# Editing a minibinder against an acyltransferase from Desulfurella

The target is 1-acyl-sn-glycerol-3-phosphate acyltransferase from Desulfurella, or possibly one domain of it.

Target sequence: MFSFLKWIKIVFYLFFYYFTQKNTKIAIKKLSEKTIKICKTRIIFNKTNINSKNFVIMATHKSYFDIFCIEHCFGDAKIIWFAKQELFKIPFYGHMLKETGALSVDRKSVIKSALAIRKLLKEKKDNVAFAIFPYGTRKHTNDFKSGGIYFAKKLKLPIIPVRIDGSCNVMPPGKITIKENQTVNVKVFEAINYNEDFDKIESILKNII

Starting design: DEEEELREELREVMELAAEVLEKLLERKGSNNPGARVALAIMLEVLDFLSERFDFRDFFRRRRRRRRRRRR

This is the structural model for those sequences.
């Protein structure tokens, strides 16, 4: 019952922030902070300087909680998420994703939109981070999806590897359970230049995330 | 006590629900499809909770506070 009420609270805070904040990206940041507080999670985060205005985060994904960790740790950036096509069909949530500018993980869609995105990034001064999970959240997910590497190379953006440990203890995948008072470690690694060989980038990422 | 913690959790949920409903009602005349979906989800959740908990004390106390402020 506690976990169920906590999920209801998270959903109602999503509605509250969506309808009270100036824009959906601010609403998502506030929801992420509130969710971390609701779960009473301790986040250990190594703050690092990223020498680029725009970059691609490629992160571990073992739990829904990873999304809140990324939003928290990269709070100074507007985060544009790559999401599976089926997420855009979820009532309310899919509509919200479209408003944030979320992108499909489909490789063809990524390539087609890359040039338009690069033009927009040159015209805007905002810090924009693109976030992708190259692995899934499943115990049996073992396929590395390279769409993020192609995206980073096409946009000429550095890749920021991020390892997230402990998030599955907070929100175990496939379960309604929420465990309080857990520690999550978020480690940001040295930026990888988009010019590096594809196979080298992939190898580095596989060893980190 | 777990029972007391559960009642506090429910109270916080109900207070948040009231705040969200107020914000949804302030958007009268909005044709925002998200507002309609959010309202539908909230009503289903509140109906589910009402079958398991007694809400009458919470709503009675809230109405009393509003009446005193107006007087």
């Amino acid at each position: 019952m506690f976990s169920f009420l906590k999920w209801i609270k998270i959903v109602f805070y999503l509605f509250f922030y969506y309808f009270t904040q100036k824009n959906t990206k601010i609403a998502i940041k506030k929801l992420s902070e509130k969710t971390i507080k609701i779960c009473k999670t301790r986040i250990i985060f190594n703050k690092t300087n990223i020498n680029s205005k725009n970059f691609v985060i490629m992160a571990t994904h073992k739990s829904y909680f990873d999304i809140f960790c990324i939003e928290h740790c990269f709070g100074d950036a507007k985060i544009i998420w790559f999401a599976k096509q089926e997420l855009f069909k979820i009532p309310f949530y899919g509509h919200m994703l479209k408003e944030t500018g979320a992108l499909s993980v489909d490789r063809k869609s990524v390539i087609k939109s890359a040039l338009a995105i690069r033009k927009l990034l040159k015209e805007k001064k905002d810090n924009v981070a693109f976030a992708i999970f190259p692995y899934g959240t499943r115990k049996h997910t073992n396929d590395f999806k390279s769409g993020g590497i192609y995206f980073a190379k096409k946009l000429k953006l550095p890749i920021i590897p991020v390892r997230i440990d402990g998030s599955c203890n907070v929100m175990p995948p496939g379960k309604i359970t929420i465990k309080e008072n857990q520690t999550v470690n978020v480690k940001v690694f040295e930026a990888i230049n988009y010019n590096e060989d594809f196979d080298k980038i992939e190898s580095i990422l596989k060893n980190i995330i | 006590d777990e029972e007391e913690e559960l009642r506090e959790e429910l109270r916080e949920v109900m207070e948040l629900a009231a705040e969200v409903l107020e914000k949804l009602l302030e958007r009268k005349g909005s044709n925002n499809p998200g507002a309609r979906v959010a309202l539908a989800i909230m009503l289903e959740v509140l109906d589910f909770l009402s079958e398991r908990f007694d809400f009458r004390d919470f709503f009675r106390r809230r109405r009393r506070r509003r009446r005193r402020r107006r007087r």

The 71-residue binder lays its first two helices along the target's helical N-terminal stretch, from M1 to T20, and also reaches the target's P91 and F92 in a loop. This surface is largely hydrophobic and rich in phenylalanine, with positive charges at K6 and K9.

All structures and changes in binding described here come from computation, and none has been measured. Each design makes one edit to the template, which is the best design so far.

## Design 1: L6I

The binder's L6, early in helix 1, rests against the target's M1, F2 and L5. With isoleucine here, predicted binding is reduced, and the template stays. The variant has no reliable pose, so its contacts are unknown. Isoleucine branches closer to the backbone than leucine and may fit this spot less well.

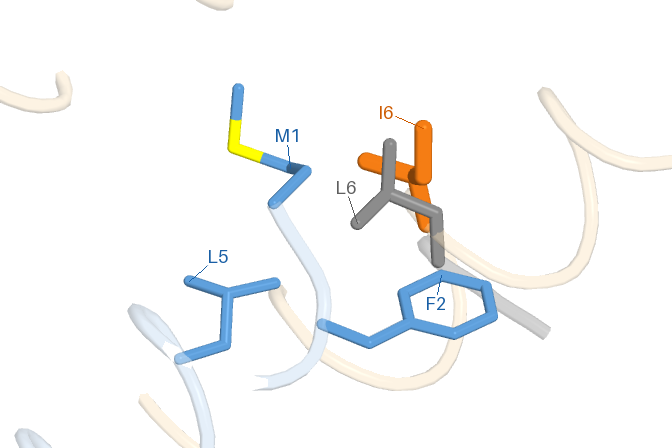
The L6I edit near target residues M1, F2 and L5, with the old side chain gray, the new one orange and the target's residues blue. Dashes in these pictures mark polar contacts in a single prediction; some don't hold up in repeat predictions, and the text doesn't count them.

## Design 2: A38P

A38, in binder helix 2, sits against the target's F15, F19 and F92. Proline comes out far behind in the prediction and is dropped. The complex cannot be modelled with confidence. Proline lacks the amide hydrogen needed for helical hydrogen bonding, and its ring probably distorts the helix where it approaches these aromatics.

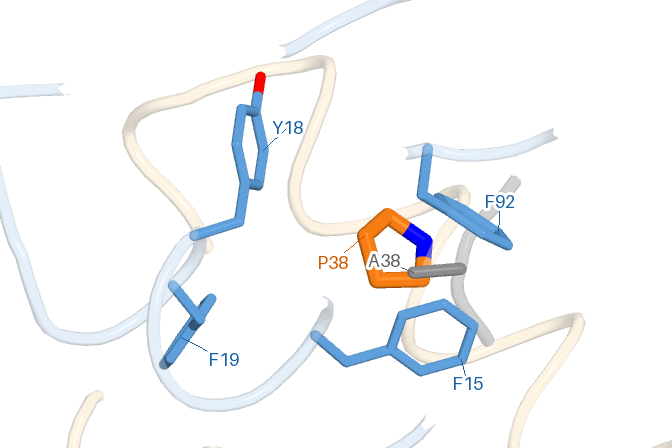
The A38P edit with target residues F15, Y18, F19 and F92.

## Design 3: E5R

The binder's E5, near the start of helix 1, touches the target's F2. Reversing its charge leaves predicted binding essentially unchanged, so the template stands.

Arginine keeps the F2 contact and forms a salt bridge with the target's E180. However, the binder's E9 now lies near that same negative charge, and hydrophobic contacts shift along helix 1. The gains and losses may cancel.

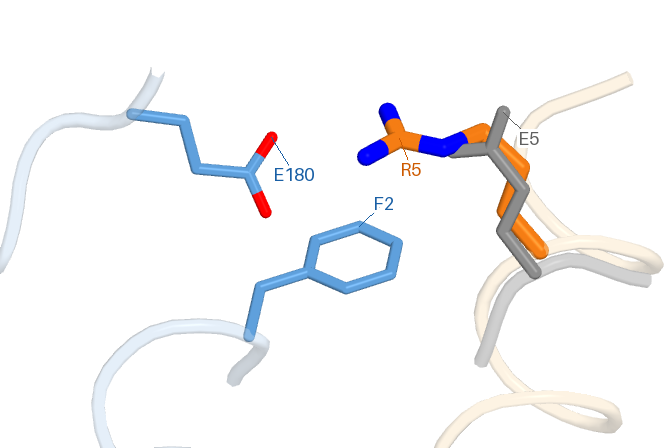
The E5R edit with target residues F2 and E180.

## Design 4: K23V

K23, late in binder helix 1, leans on the target's T20. Valine is predicted to strengthen binding, and this design becomes the template.

V23 meets F16 and F19 as well as T20. Elsewhere, the binder's V13 gains contact with L5 and its V20 with F12, while its L6 leaves L5 and its L16 and E19 leave F16. A compact nonpolar side chain probably suits this aromatic patch better than a flexible, charged one.

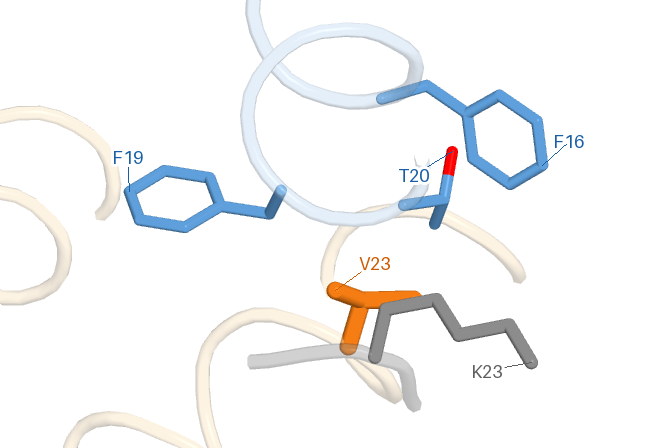
The K23V edit with target residues F16, F19 and T20.

## Design 5: G34M

The binder's G34, near the start of helix 2, only grazes the target's F19 and F92. Predicted affinity increases with methionine, and the edit joins K23V in the template.

M34 nestles among the target's Y18, F19, F92 and H95. Its flexible, nonpolar side chain likely fills space that glycine leaves empty. That appears to outweigh a lost contact between the binder's V37 and the target's P91, and the approach of the binder's E9 to the like-charged E180.

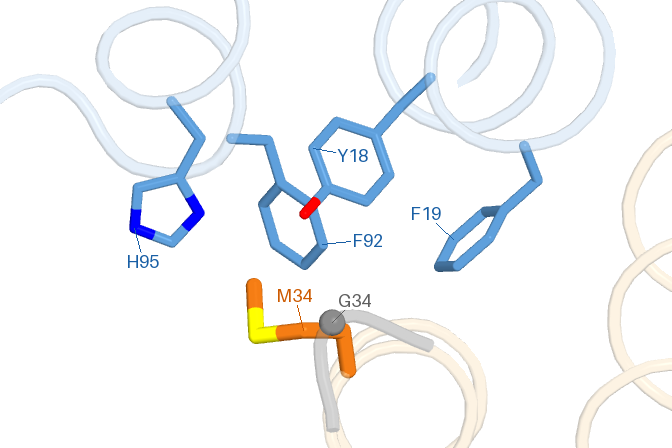
The G34M edit with target residues Y18, F19, F92 and H95.

## Design 6: A17G

A17, midway along binder helix 1, lies against the target's F12. Removing its methyl group is computed to be unfavorable, and alanine stays. G17 scarcely reaches the ring. The cost probably reflects both lost packing and glycine's weaker tendency to form helices.

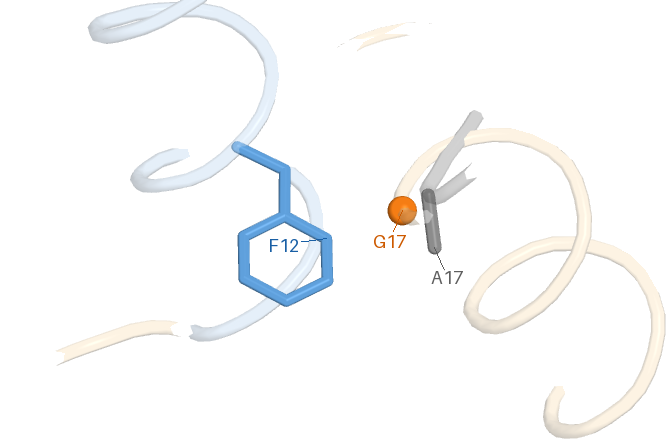
The A17G edit with target residue F12.

## Design 7: L16Q

In helix 1, the binder's L16 contacts the target's K9, F12 and Y13. Predicted affinity decreases sharply with glutamine, so the edit is discarded. No dependable pose emerges. Glutamine is similar in size to leucine, but its polar amide is probably a poor partner for aromatic rings and the hydrocarbon stem of a lysine.

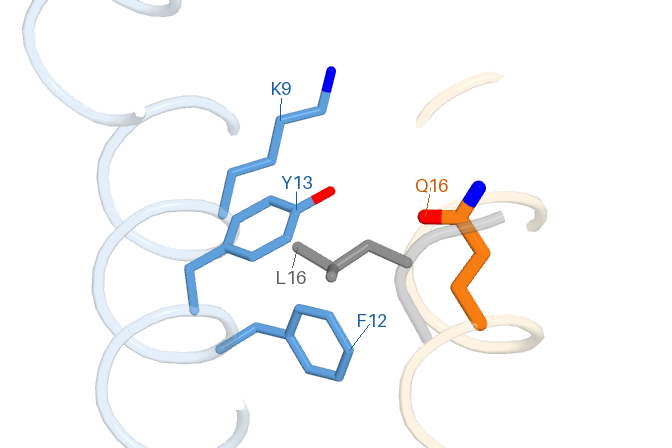
The L16Q edit with target residues K9, F12 and Y13.

## Design 8: E9K

The binder's E9, in helix 1, forms salt bridges with the target's K6 and K9, touches F2 and L5, and lies near E180. Lysine is predicted to weaken binding greatly, and the template keeps glutamate.

The variant's placement is uncertain. It likely turns attraction to the target's lysines into repulsion, which any relief near E180 fails to offset.

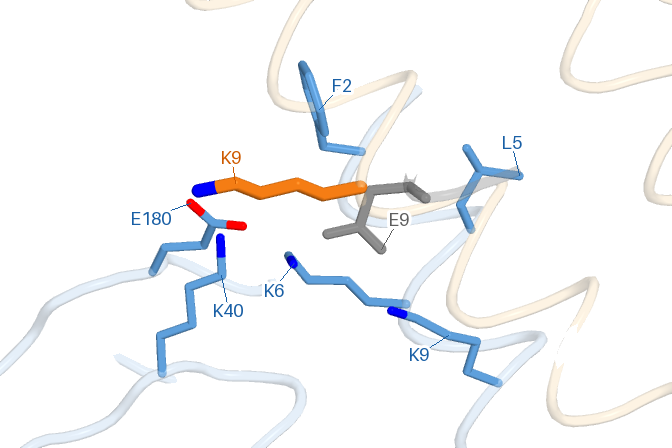
The E9K variant laid onto the earlier design's pose, with target residues F2, L5, K6, K9, K40 and E180.

## Design 9: A38K

The binder's A38 still faces the target's F15, F19 and F92 from helix 2. With lysine, predicted binding is greatly reduced, and the edit is not kept.

Again there is no trustworthy pose. Lysine is comfortable in helices, so the likely trouble is its length and charge among closely packed rings. Together with A38P, this suggests a need for a small, nonpolar residue that preserves the helix.

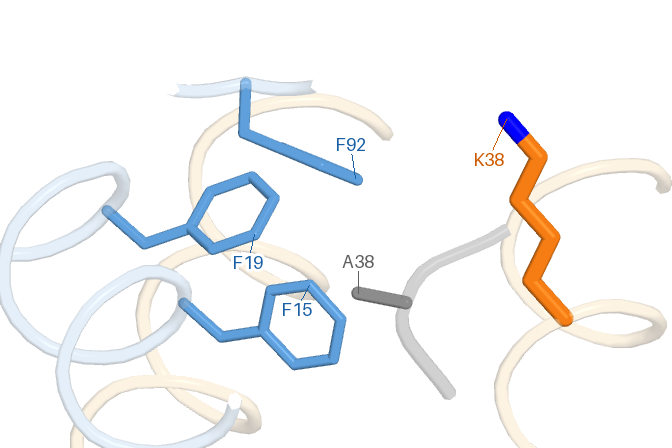
The A38K variant laid onto the earlier design's pose, with target residues F15, F19 and F92.

## Design 10: N31G

N31 lies in the loop between binder helices 1 and 2 and has no lasting contact with the target. Glycine comes out ahead in the prediction, so the template now carries K23V, G34M and N31G.

G31 also stays clear of the target. The binder's V37 regains contact with P91, while its M42 loses F15. These shifts do not clearly explain the gain, though glycine's backbone freedom may help the loop position the helices.

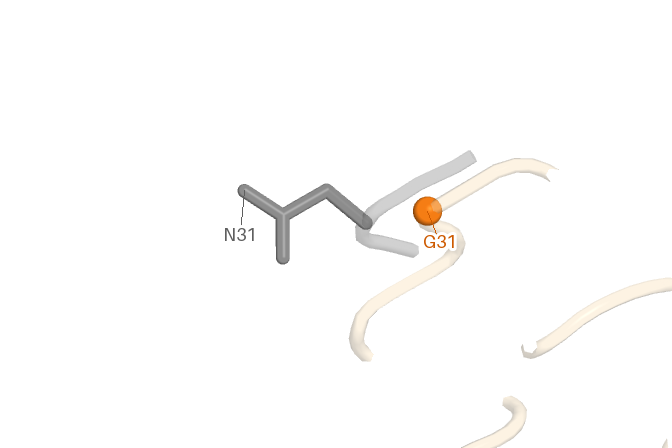
The N31G edit, with the old binder laid onto the new pose and no target residue close enough to draw.

## Design 11: R27K

At the end of helix 1, the binder's R27 lies against the target's F19 and hydrogen-bonds to its backbone. Lysine makes little difference to predicted affinity, and arginine is retained. K27 keeps the packing but loses the hydrogen bond, suggesting that this bond contributes little.

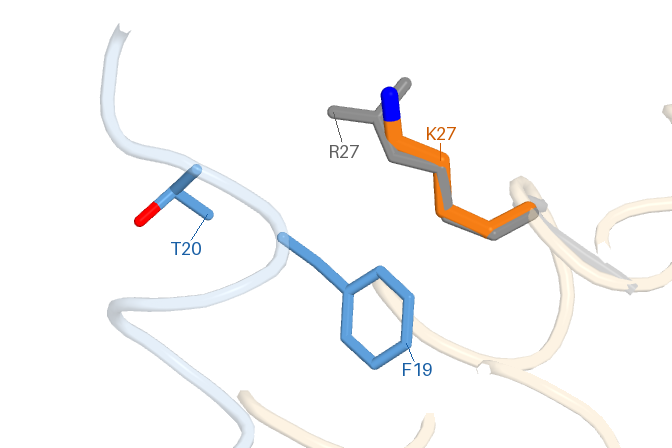
The R27K edit with target residues F19 and T20.

## Design 12: F59L

F59, in binder helix 3, makes no consistent contact with the target. Predicted binding is about the same with leucine, and the template is left alone. L59 is also off the interface, which probably explains why exchanging these hydrophobic residues matters so little.

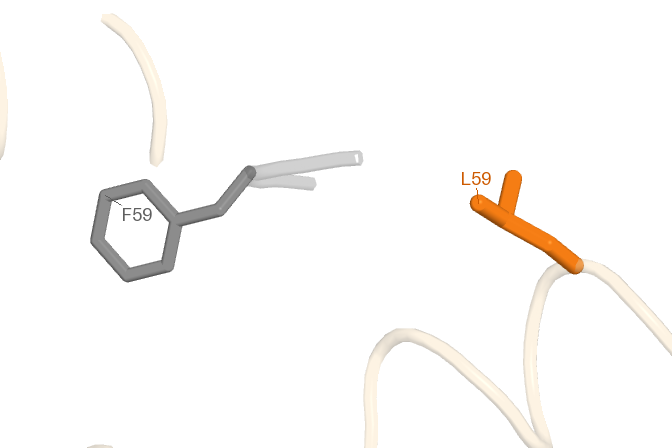
The F59L edit, with the old binder laid onto the new pose and no target residue near enough to show.

## Design 13: L24A

The binder's L24, late in helix 1, touches the target's F19. Alanine comes out level in the prediction and is not adopted. A24 still reaches F19, and the binder's V20 and M42 both gain contact with the target's F15. Slight repacking may compensate for the smaller side chain.

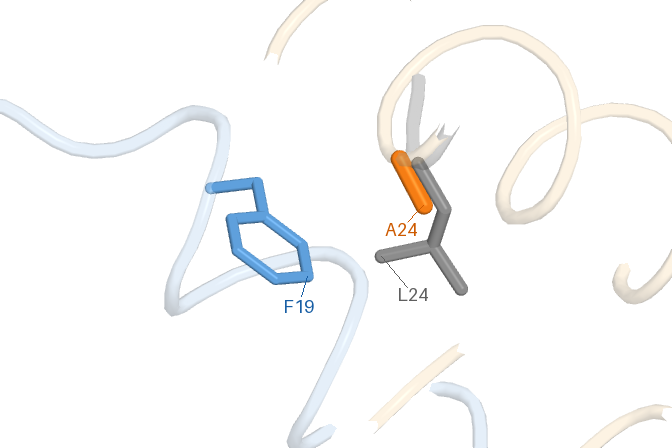
The L24A edit with target residue F19.

## Design 14: F48R

F48, late in binder helix 2, rests on the target's F4. Predicted affinity holds roughly steady with arginine, and the template keeps phenylalanine. R48 has no stable target contact, and the binder's L6 loses touch with M1. These contacts at the edge of the site appear to add little.

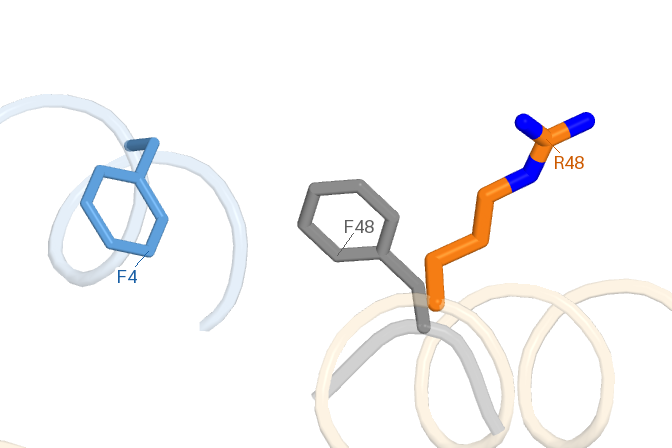
The F48R edit with target residue F4.

## Design 15: E9K

In the current template, the binder's E9 touches the target's L5 and pairs with K6 and K9. Lysine is computed to be strongly unfavorable, and glutamate stays. As in design 8, no convincing pose is found. The same result on a different template supports the inference that this position needs to complement the target's positive charge.

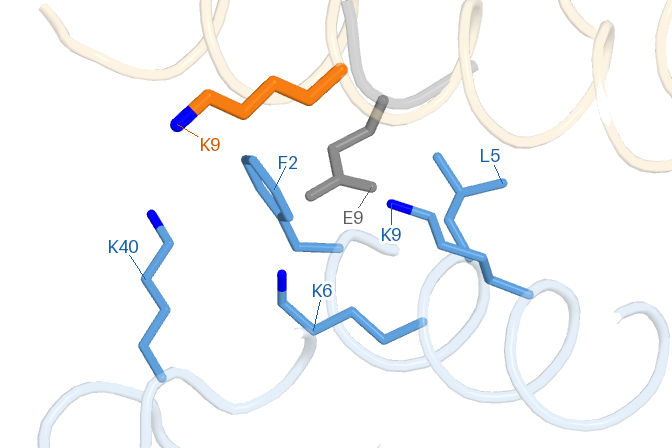
The E9K variant placed on the earlier design's pose, with target residues F2, L5, K6, K9 and K40.

## Design 16: R27W

The binder's R27 contacts the target's F19 through both packing and a hydrogen bond to the backbone. Tryptophan leaves predicted binding much as it was, so the edit is not carried forward.

W27 preserves both interactions, although the binder's A38 loses contact with F19. Arginine, lysine and tryptophan fare alike, perhaps because each offers enough nonpolar surface to lie against this ring.

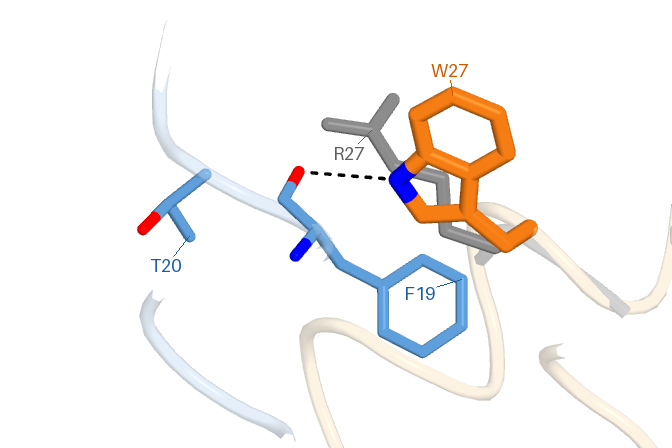
The R27W edit with target residues F19 and T20.

## Design 17: V45I

V45, in binder helix 2, sits against the target's I8 and F12. Isoleucine is computed to be about neutral, and valine remains. I45 meets the same residues, while the binder's V13 loses contact with the target's K9. The extra carbon seems to fit without adding useful packing.

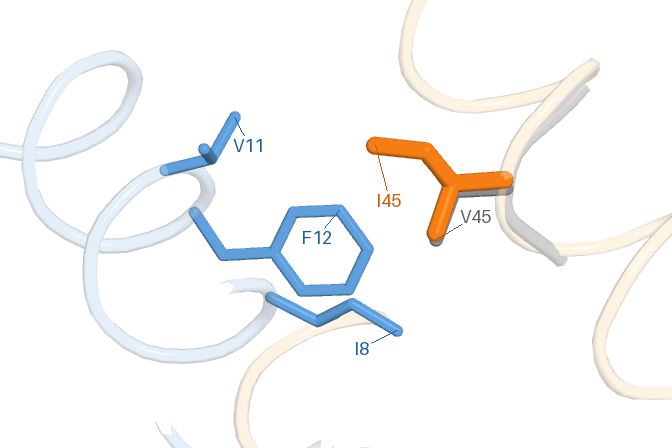
The V45I edit with target residues I8, V11 and F12.

## The best design

Design 10 is the best overall, combining K23V, G34M and N31G. Its interface is modelled with confidence, and its predicted binding is greatly improved over the start.

Final sequence: DEEEELREELREVMELAAEVLEVLLERKGSGNPMARVALAIMLEVLDFLSERFDFRDFFRRRRRRRRRRRR

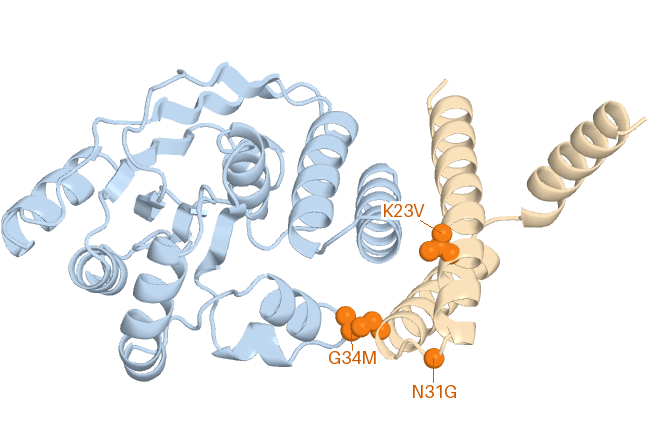
The whole final complex, with the target pale blue, the binder pale orange and the side chains that differ from the start as orange spheres.

## What this target wants from a binder

The predictions favor nonpolar side chains fitted closely to the target's aromatic surface. On binder helix 1, L16 and A17 meet the region around F12, and V23 covers F16, F19 and T20. On helix 2, M34 reaches among Y18, F19, F92 and H95, while the small A38 sits against F15, F19 and F92. Leucine is preferred to isoleucine at binder position 6.

They also favor a negative charge at binder position 9, opposite the target's K6 and K9, and glycine at loop position 31, although the reason for the latter is uncertain. Binder positions 5, 24, 27, 45, 48 and 59 tolerate the replacements tried, with no clear predicted gain.

The changes to avoid, according to the predictions, are lysine at binder position 9, polar glutamine at 16, glycine at 17, and proline or a long charged side chain at 38.